The target is a bacterial YdhG-like domain-containing protein: MDEHVNAYIEKQQSPQREICYELRRIILEALPGVQEEMKWGVPSYDHGNYYIVALKTHVNIGFALKGLSKAERLLLKGKGKTMRHLEVFSLEKIEEKRVVKLILLVHERTQVSSTQNKQ

The starting minibinder is: MSREEELKQLRMALDRKVEEAPDLDKDTMINAIKDYYEVIGNPEKFDEEKYKKMSHEELEKTIKEIKEEVS

Backbone model:
């Protein structure tokens, strides 16, 4: 586990700190061996395909939109053209199965796009 | 990573930083500005002490200005 990501999370206020730790665990368990780094001031995963950011009142977990259908993009919040997110306001409101499903969906879409470009 | 791809990812990151900025802490904004200067090839223009002295509002304005420059 990346020590700079750990330091980022440790400095957060509760409940954001606990939420960040849980979302980090979910990402790392869903994607064993995934790249983890600090980038743009926040924990970033798989070369920017996912991120965690602690905000004033909640935590966002972000997802790349590449390869997602219009219907799949509606599962996420935000106005970004290349990334959207889920908002998490408390630890007990994390829907782990939903988060894992989105992580794996995005992973499949980024892998399929790379594998199929010229098929 | 090609130069074009780096700039595309920078613009995408700045879009979300502008959306997030009202609720970001100052250290996160400062580190995002640091990464901006590294990506554009001018790391020497990042002056950490300058940004640490800025208010939250001044940092928000800086991030918005940076986004406009790379848009």
């Amino acid at each position: 586990m990346d020590e700079h990501v750990n330091a980022y999370i440790e400095k957060q206020q509760s409940p954001q700190r606990e939420i960040c730790y849980e979302l980090r665990r979910i990402i790392l368990e869903a994607l064993p061996g995934v790249q983890e780094e600090m980038k743009w001031g926040v924990p970033s995963y798989d070369h920017g395909n996912y991120y965690i950011v602690a905000l004033k009142t909640h935590v966002n977990i972000g997802f790349a939109l590449k390869g997602l259908s219009k219907a799949e993009r509606l599962l996420l919040k935000g106005k970004g053209k290349t990334m959207r997110h889920l908002e998490v306001f408390s630890l007990e409101k994390i829907e782990e199965k939903r988060v894992v499903k989105l992580i794996l969906l995005v992973h499949e879409r980024t892998q399929v796009s790379s594998t199929q470009n010229k098929q | 990573m090609s130069r074009e791809e780096e700039l595309k990812q920078l613009r995408m990151a700045l879009d979300r930083k502008v959306e997030e900025a009202p609720d970001l802490d100052k250290d996160t904004m400062i580190n995002a500005i640091k990464d901006y200067y590294e990506v554009i090839g001018n790391p020497e223009k990042f002056d950490e002490e300058k940004y640490k002295k800025m208010s939250h509002e001044e940092l928000e304005k800086t991030i918005k200005e940076i986004k406009e420059e790379v848009s």

Every structure and binding outcome here is computed, not measured.

We begin with the binder's Asp23, which ends the first helix, resting on the target's Leu55 and Lys56. In mutant Asp23→Ser, predicted binding is preserved. Serine keeps the Leu55 contact and a backbone-to-backbone hydrogen bond with Lys56, which needs no particular side chain. The starting design remains the parent, our best so far.

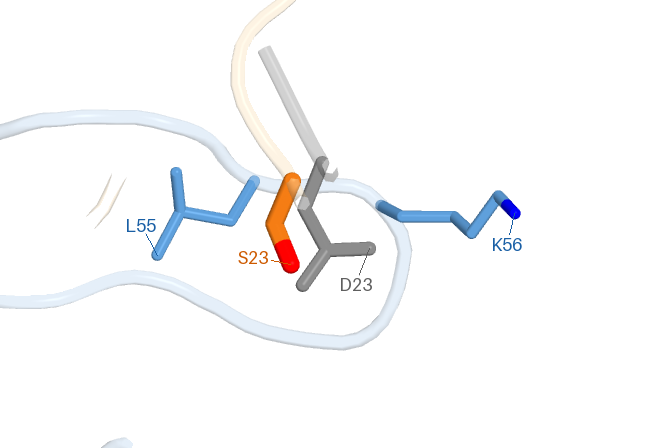
Asp23→Ser beside the target's Leu55 and Lys56, with the old side chain gray, the new one orange and target residues blue. These views use one predicted model apiece and draw its polar contacts as dashes; the text goes by what most predictions agree on, which may be fewer bonds.

Asn31, in the binder's second helix, only grazes the target's Gly41. As for Asn31→Ala, the binder is predicted to bind better. Alanine is just as peripheral, so the contacts don't explain the gain, though alanine generally favors helices. This mutant becomes the parent.

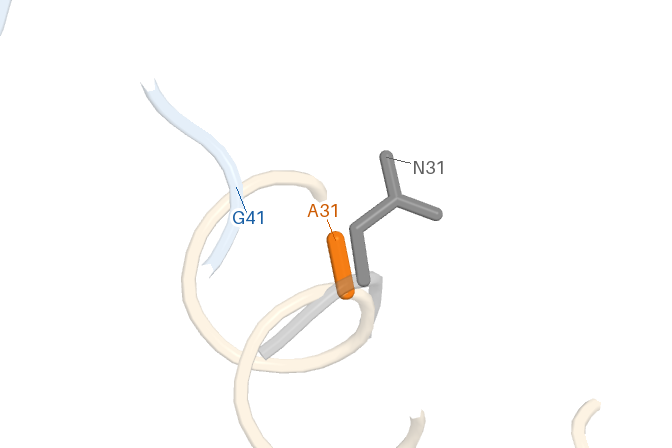
Asn31→Ala near the target's Gly41.

Next is Gln9→Glu, in the first helix, where glutamine hydrogen-bonds to the backbone of the target's His47. The substitution helps modelled binding. Glutamate forms a salt bridge with the target's Lys39, hydrogen-bonds to Trp40 and lies against His47 and Gly48. These gains apparently outweigh the like charge of the target's nearby Glu37. We carry Glu9 forward.

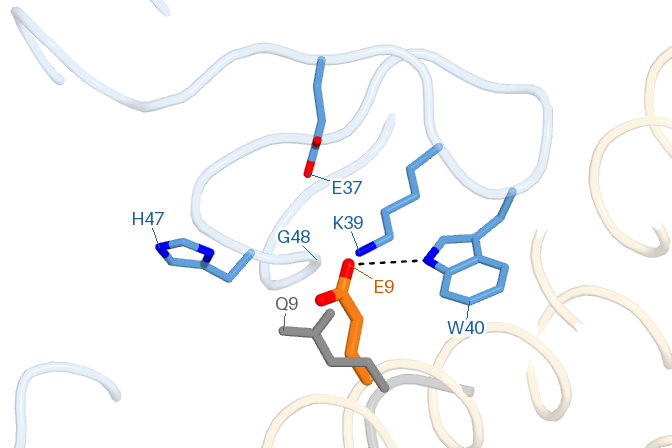
Gln9→Glu with the target's Glu37, Lys39, Trp40, His47 and Gly48.

Further along that helix, Lys17 leans on the target's Trp40 and hydrogen-bonds to its backbone. In mutant Lys17→Gln, predicted binding is enhanced. Glutamine keeps the hydrogen bond without the packing, while the binder's Tyr36 now reaches Trp40 and its Glu20 bonds to the target's Asn60. A shorter, neutral donor may let these neighbors settle. Gln17 joins the parent.

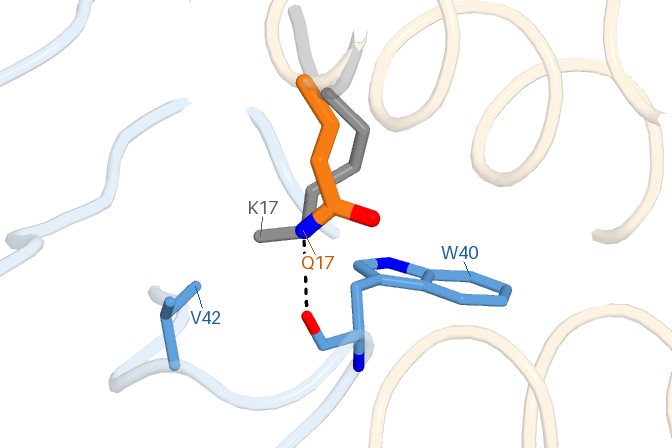
Lys17→Gln beside the target's Trp40 and Val42.

From the second helix, Asp35 also touches the target's Trp40 and bonds to its backbone. With Asp35→His, the binder is expected to bind worse. Histidine keeps both interactions and reaches the target's Lys39, but the binder's Glu9 loses its hydrogen bond to Trp40. Giving up a negative charge near Lys39 may be the cost. Aspartate stays.

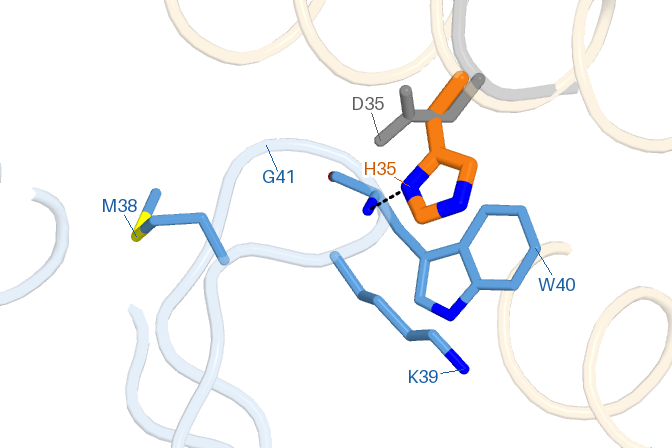
Asp35→His with the target's Met38, Lys39, Trp40 and Gly41.

Now take Leu10→Trp, at a first-helix position nestled against the target's Trp40. This badly hurts predicted binding. The new ring still touches Trp40 and finds no other partner, so it may simply be too bulky for the space. We keep leucine.

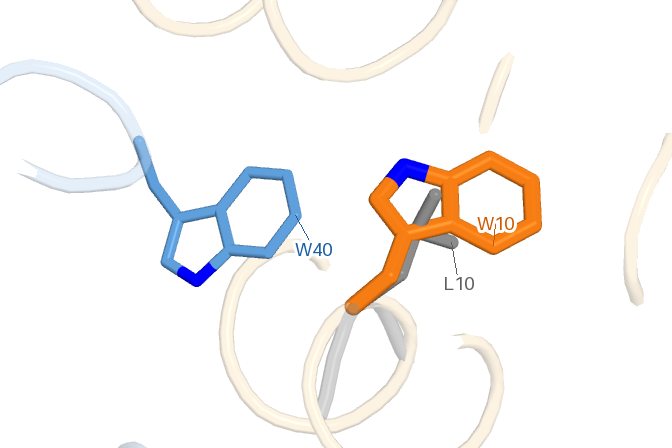
Leu10→Trp against the target's Trp40.

The binder's Arg16, midway along the first helix, lies across the target's Tyr51 and Met83. In mutant Arg16→Trp, computed binding is essentially unchanged. Tryptophan covers the same residues and adds Val42, but the backbone bond from the binder's Asp23 to the target's Lys56 disappears. Gains and losses may cancel, and the parent stands.

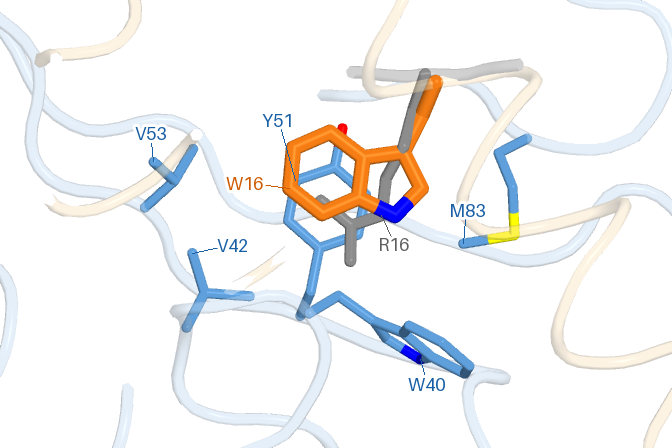
Arg16→Trp among the target's Trp40, Val42, Tyr51, Val53 and Met83.

We return to Asp35 and its hold on the target's Trp40. As for Asp35→Asn, the binder is predicted to bind far worse. It adopts a different pose, with asparagine merely brushing the target's Gly41. Asparagine is nearly aspartate's shape, so this result, like the histidine one, suggests that the negative charge matters. Asp35 is retained.

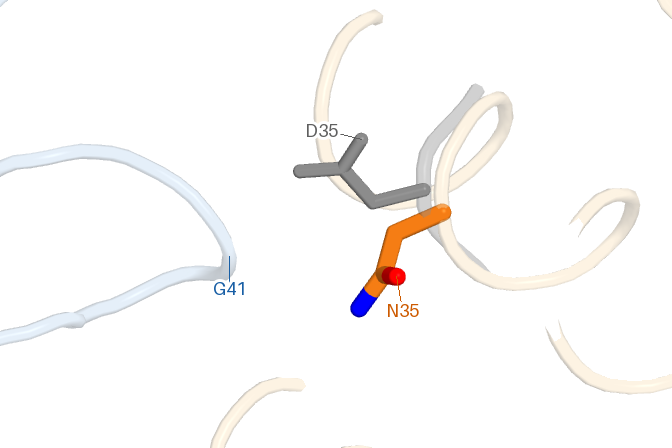
Asp35→Asn near the target's Gly41, with the parent overlaid on the mutant's pose.

Leu24, in the loop between the binder's helices, meets the target's Leu55. We evaluate Leu24→Trp, which hurts modelled binding. Tryptophan contacts the target's Val53 instead, and the neighboring backbone bond to Lys56 is lost. The larger ring probably displaces this end of the binder, so leucine stays.

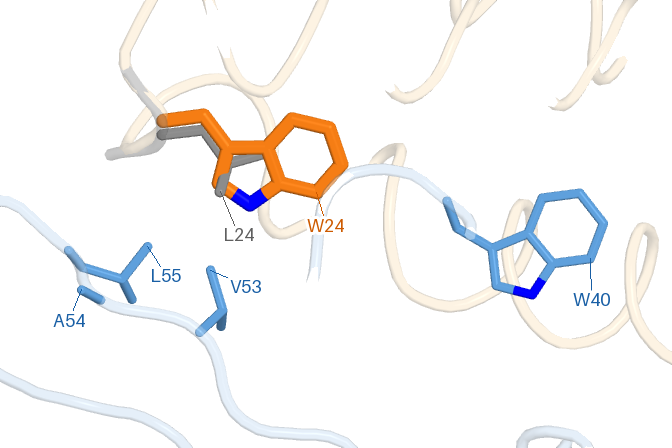
Leu24→Trp with the target's Trp40, Val53, Ala54 and Leu55.

Back in the first helix, Glu20 hydrogen-bonds to the target's Tyr51 and Asn60 and rests against Tyr51 and Leu55. In mutant Glu20→Leu, predicted binding holds steady. Leucine only skims the target's Tyr51, Val53, Asn60 and His85, and some contacts elsewhere lapse. Glutamate's hydrogen bonds seem dispensable, perhaps because they barely repay the cost of shedding water. The parent is unchanged.

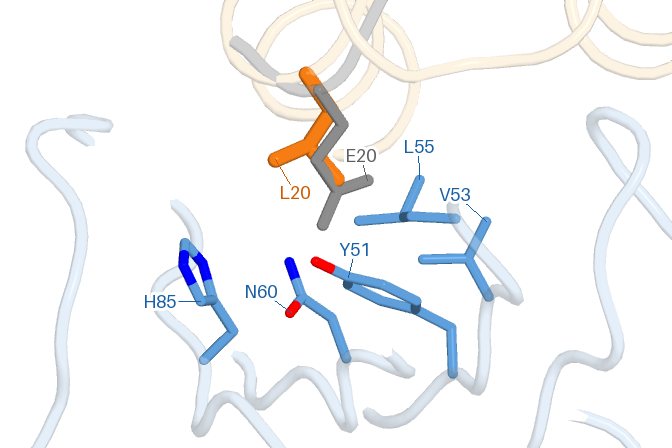
Glu20→Leu near the target's Tyr51, Val53, Leu55, Asn60 and His85.

The binder's Asp15, also in the first helix, sits against a target loop at Gly80, hydrogen-bonding to the backbone of Lys81 and Thr82 and to the Thr82 side chain. With Asp15→Phe, the binder is expected to bind far worse. The mutant cannot be placed reliably, so its contacts are unknown, but a phenyl ring could not replace those hydrogen bonds. We keep aspartate.

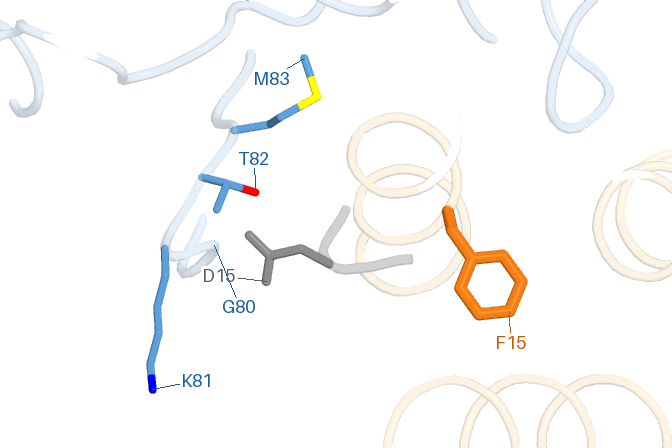
Asp15→Phe by the target's Gly80, Lys81, Thr82 and Met83, with the mutant overlaid on the parent's pose.

At the same loop-binding position, we try Asp15→Lys. This sharply hurts predicted binding. Lysine finds no lasting partner, and the binder's Met1 and Glu9 lose touch with the target's His47. Both replacements suggest that the loop needs a compact hydrogen-bond acceptor, so Asp15 remains.

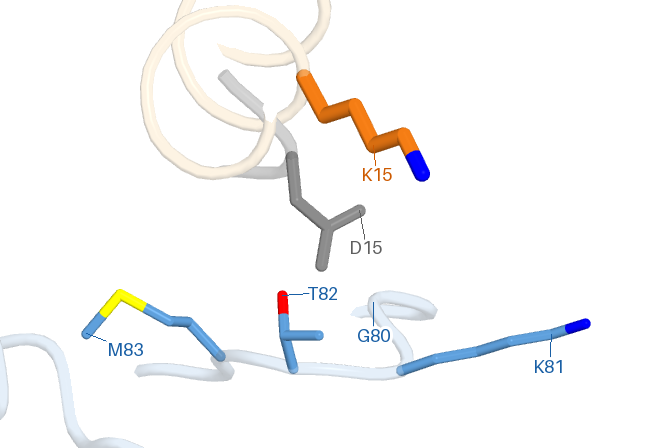
Asp15→Lys by the target's Gly80, Lys81, Thr82 and Met83.

Consider Arg16 again, lying over the target's Tyr51 and Met83. In mutant Arg16→Gln, modelled binding is preserved. Glutamine keeps that packing and hydrogen-bonds to the target's Tyr51, His85 and the Met83 backbone, though the binder's Glu9 and Met12 lose some contact. Covering this patch seems to matter more than the chemistry used. The parent keeps arginine.

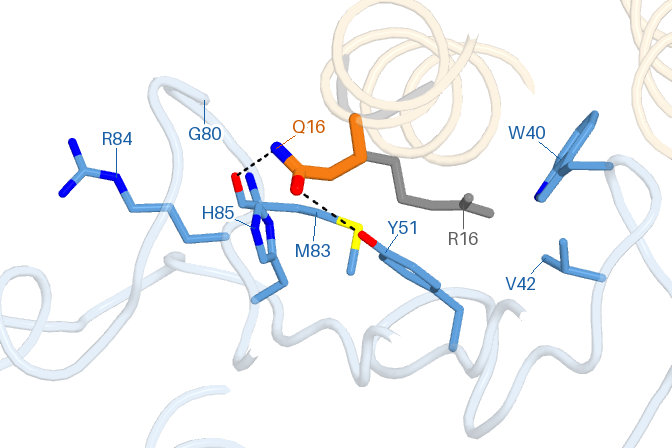
Arg16→Gln with the target's Tyr51, Met83, Arg84 and His85.

Early in the first helix, Lys8 sits near another positive charge, the target's Lys66. As for Lys8→Tyr, the binder is predicted to bind about as well as before. Tyrosine makes only glancing contact with the target's Lys66 and Thr82. The repulsion was probably weak at this edge, and we leave Lys8 alone.

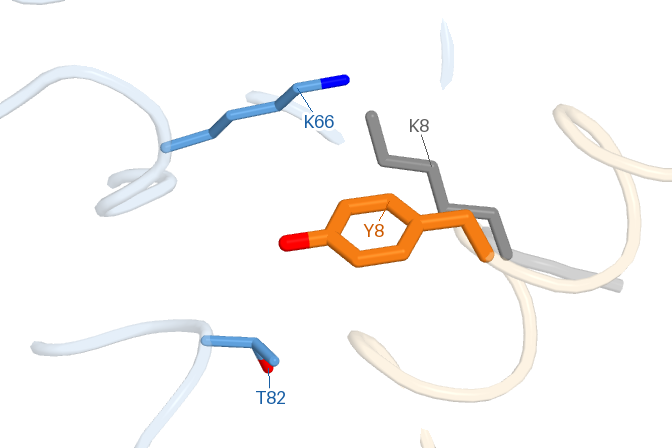
Lys8→Tyr near the target's Lys66 and Thr82.

Next comes Glu20→Trp, replacing the glutamate that bonds to the target's Tyr51 and Asn60. It hurts computed binding. Tryptophan bonds to Tyr51 and spreads over the target's Val53 and Leu55, but the binder's Gln17 loses its bond to the Trp40 backbone. Since leucine was tolerated, bulk is a likelier cause than lost charge. Glu20 stays.

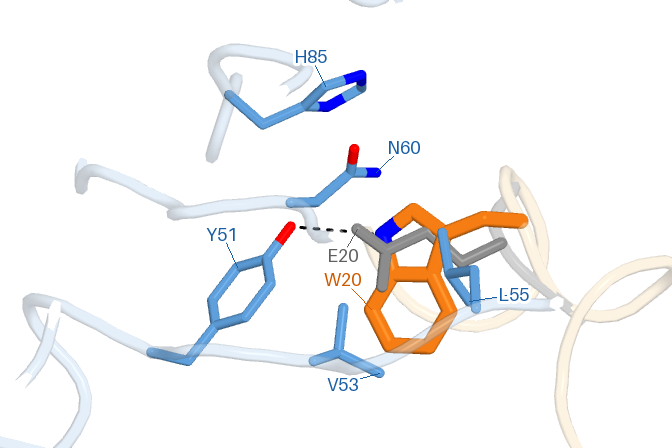
Glu20→Trp among the target's Tyr51, Val53, Leu55, Asn60 and His85.

Met12, in the binder's first helix, touches the target's Ala64, Thr82 and Met83. In mutant Met12→Asp, predicted binding is maintained. Aspartate gives up Ala64 but stays against Met83 and hydrogen-bonds to Thr82, apparently an even trade of nonpolar for polar contact. The parent retains methionine.

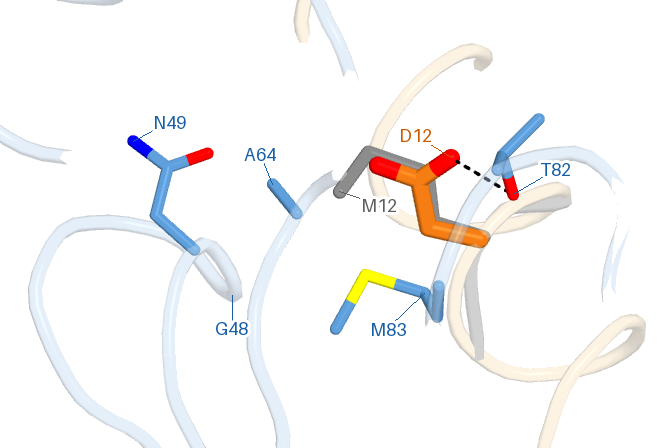
Met12→Asp with the target's Ala64, Thr82 and Met83.

We revisit Glu9, which pairs with the target's Lys39 and contacts Trp40, His47 and Gly48. With Glu9→Asp, the binder is expected to bind about equally well. The shorter acid keeps only its packing and hydrogen bond with Trp40. The salt bridge thus looks optional, and an acid near Trp40 may be enough. Glutamate stays.

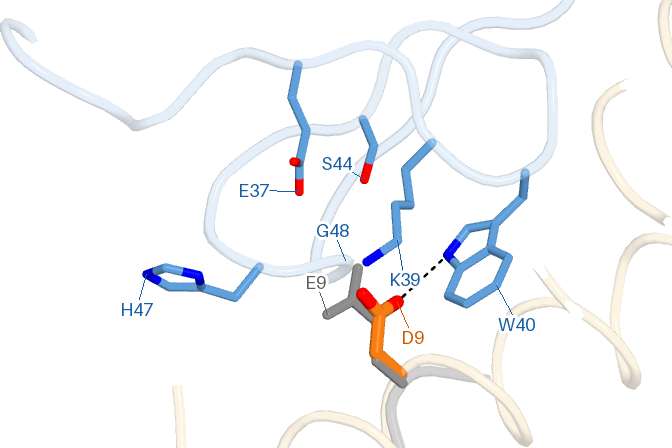
Glu9→Asp with the target's Glu37, Lys39, Trp40, His47 and Gly48.

Ala32, in the binder's second helix, sits against the target's Trp40. We evaluate Ala32→Val, which hurts predicted binding. Valine still touches Trp40, but the binder's Glu9 loses its hydrogen bond to it, along with contact to the target's Lys39 and Gly48. The branched side chain probably crowds the ring, so we keep alanine.

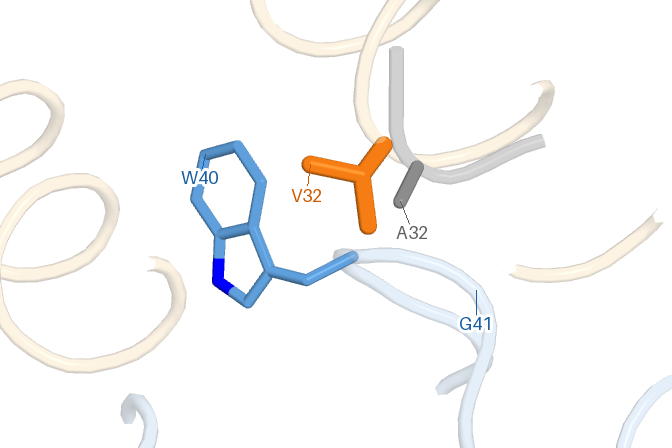
Ala32→Val beside the target's Trp40 and Gly41.

The best design overall is Gln9→Glu + Lys17→Gln + Asn31→Ala, predicted to bind far better than the start, with a confidently modelled interface.

Its sequence is: MSREEELKELRMALDRQVEEAPDLDKDTMIAAIKDYYEVIGNPEKFDEEKYKKMSHEELEKTIKEIKEEVS

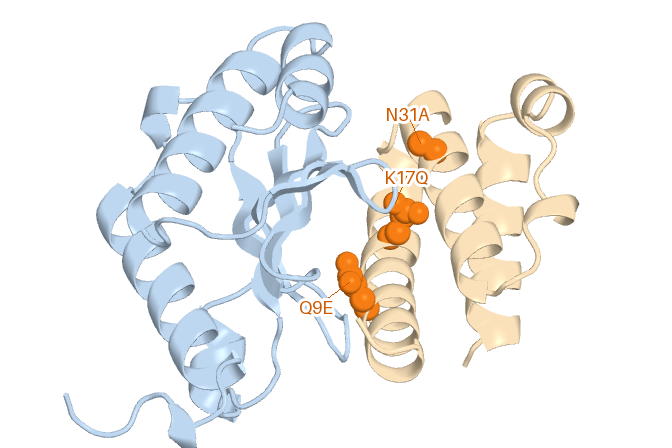
The final complex, with the target pale blue, the binder pale orange and the side chains that differ from the start as orange spheres.

So what does this target want? The predictions favor enclosing its Trp40 between the binder's helices, with Leu10, Ala13, Ala32, Tyr36 and Val39 around it. They also favor an acid at binder position 9, neutral glutamine at 17 and aspartate at 35, all hydrogen-bonding to that tryptophan or its backbone. The binder's Asp15 appears just as important, anchoring the target's loop from Gly80 to Thr82. Leucine at 24 suits the target's Leu55, and alanine is preferred to asparagine at 31.

Binder positions 8, 12, 16 and 23 tolerate the changes tried, and 20 accepts leucine. What the predictions disfavor is replacing either Asp15 or Asp35, and adding bulk at 10, 20, 24 or 32.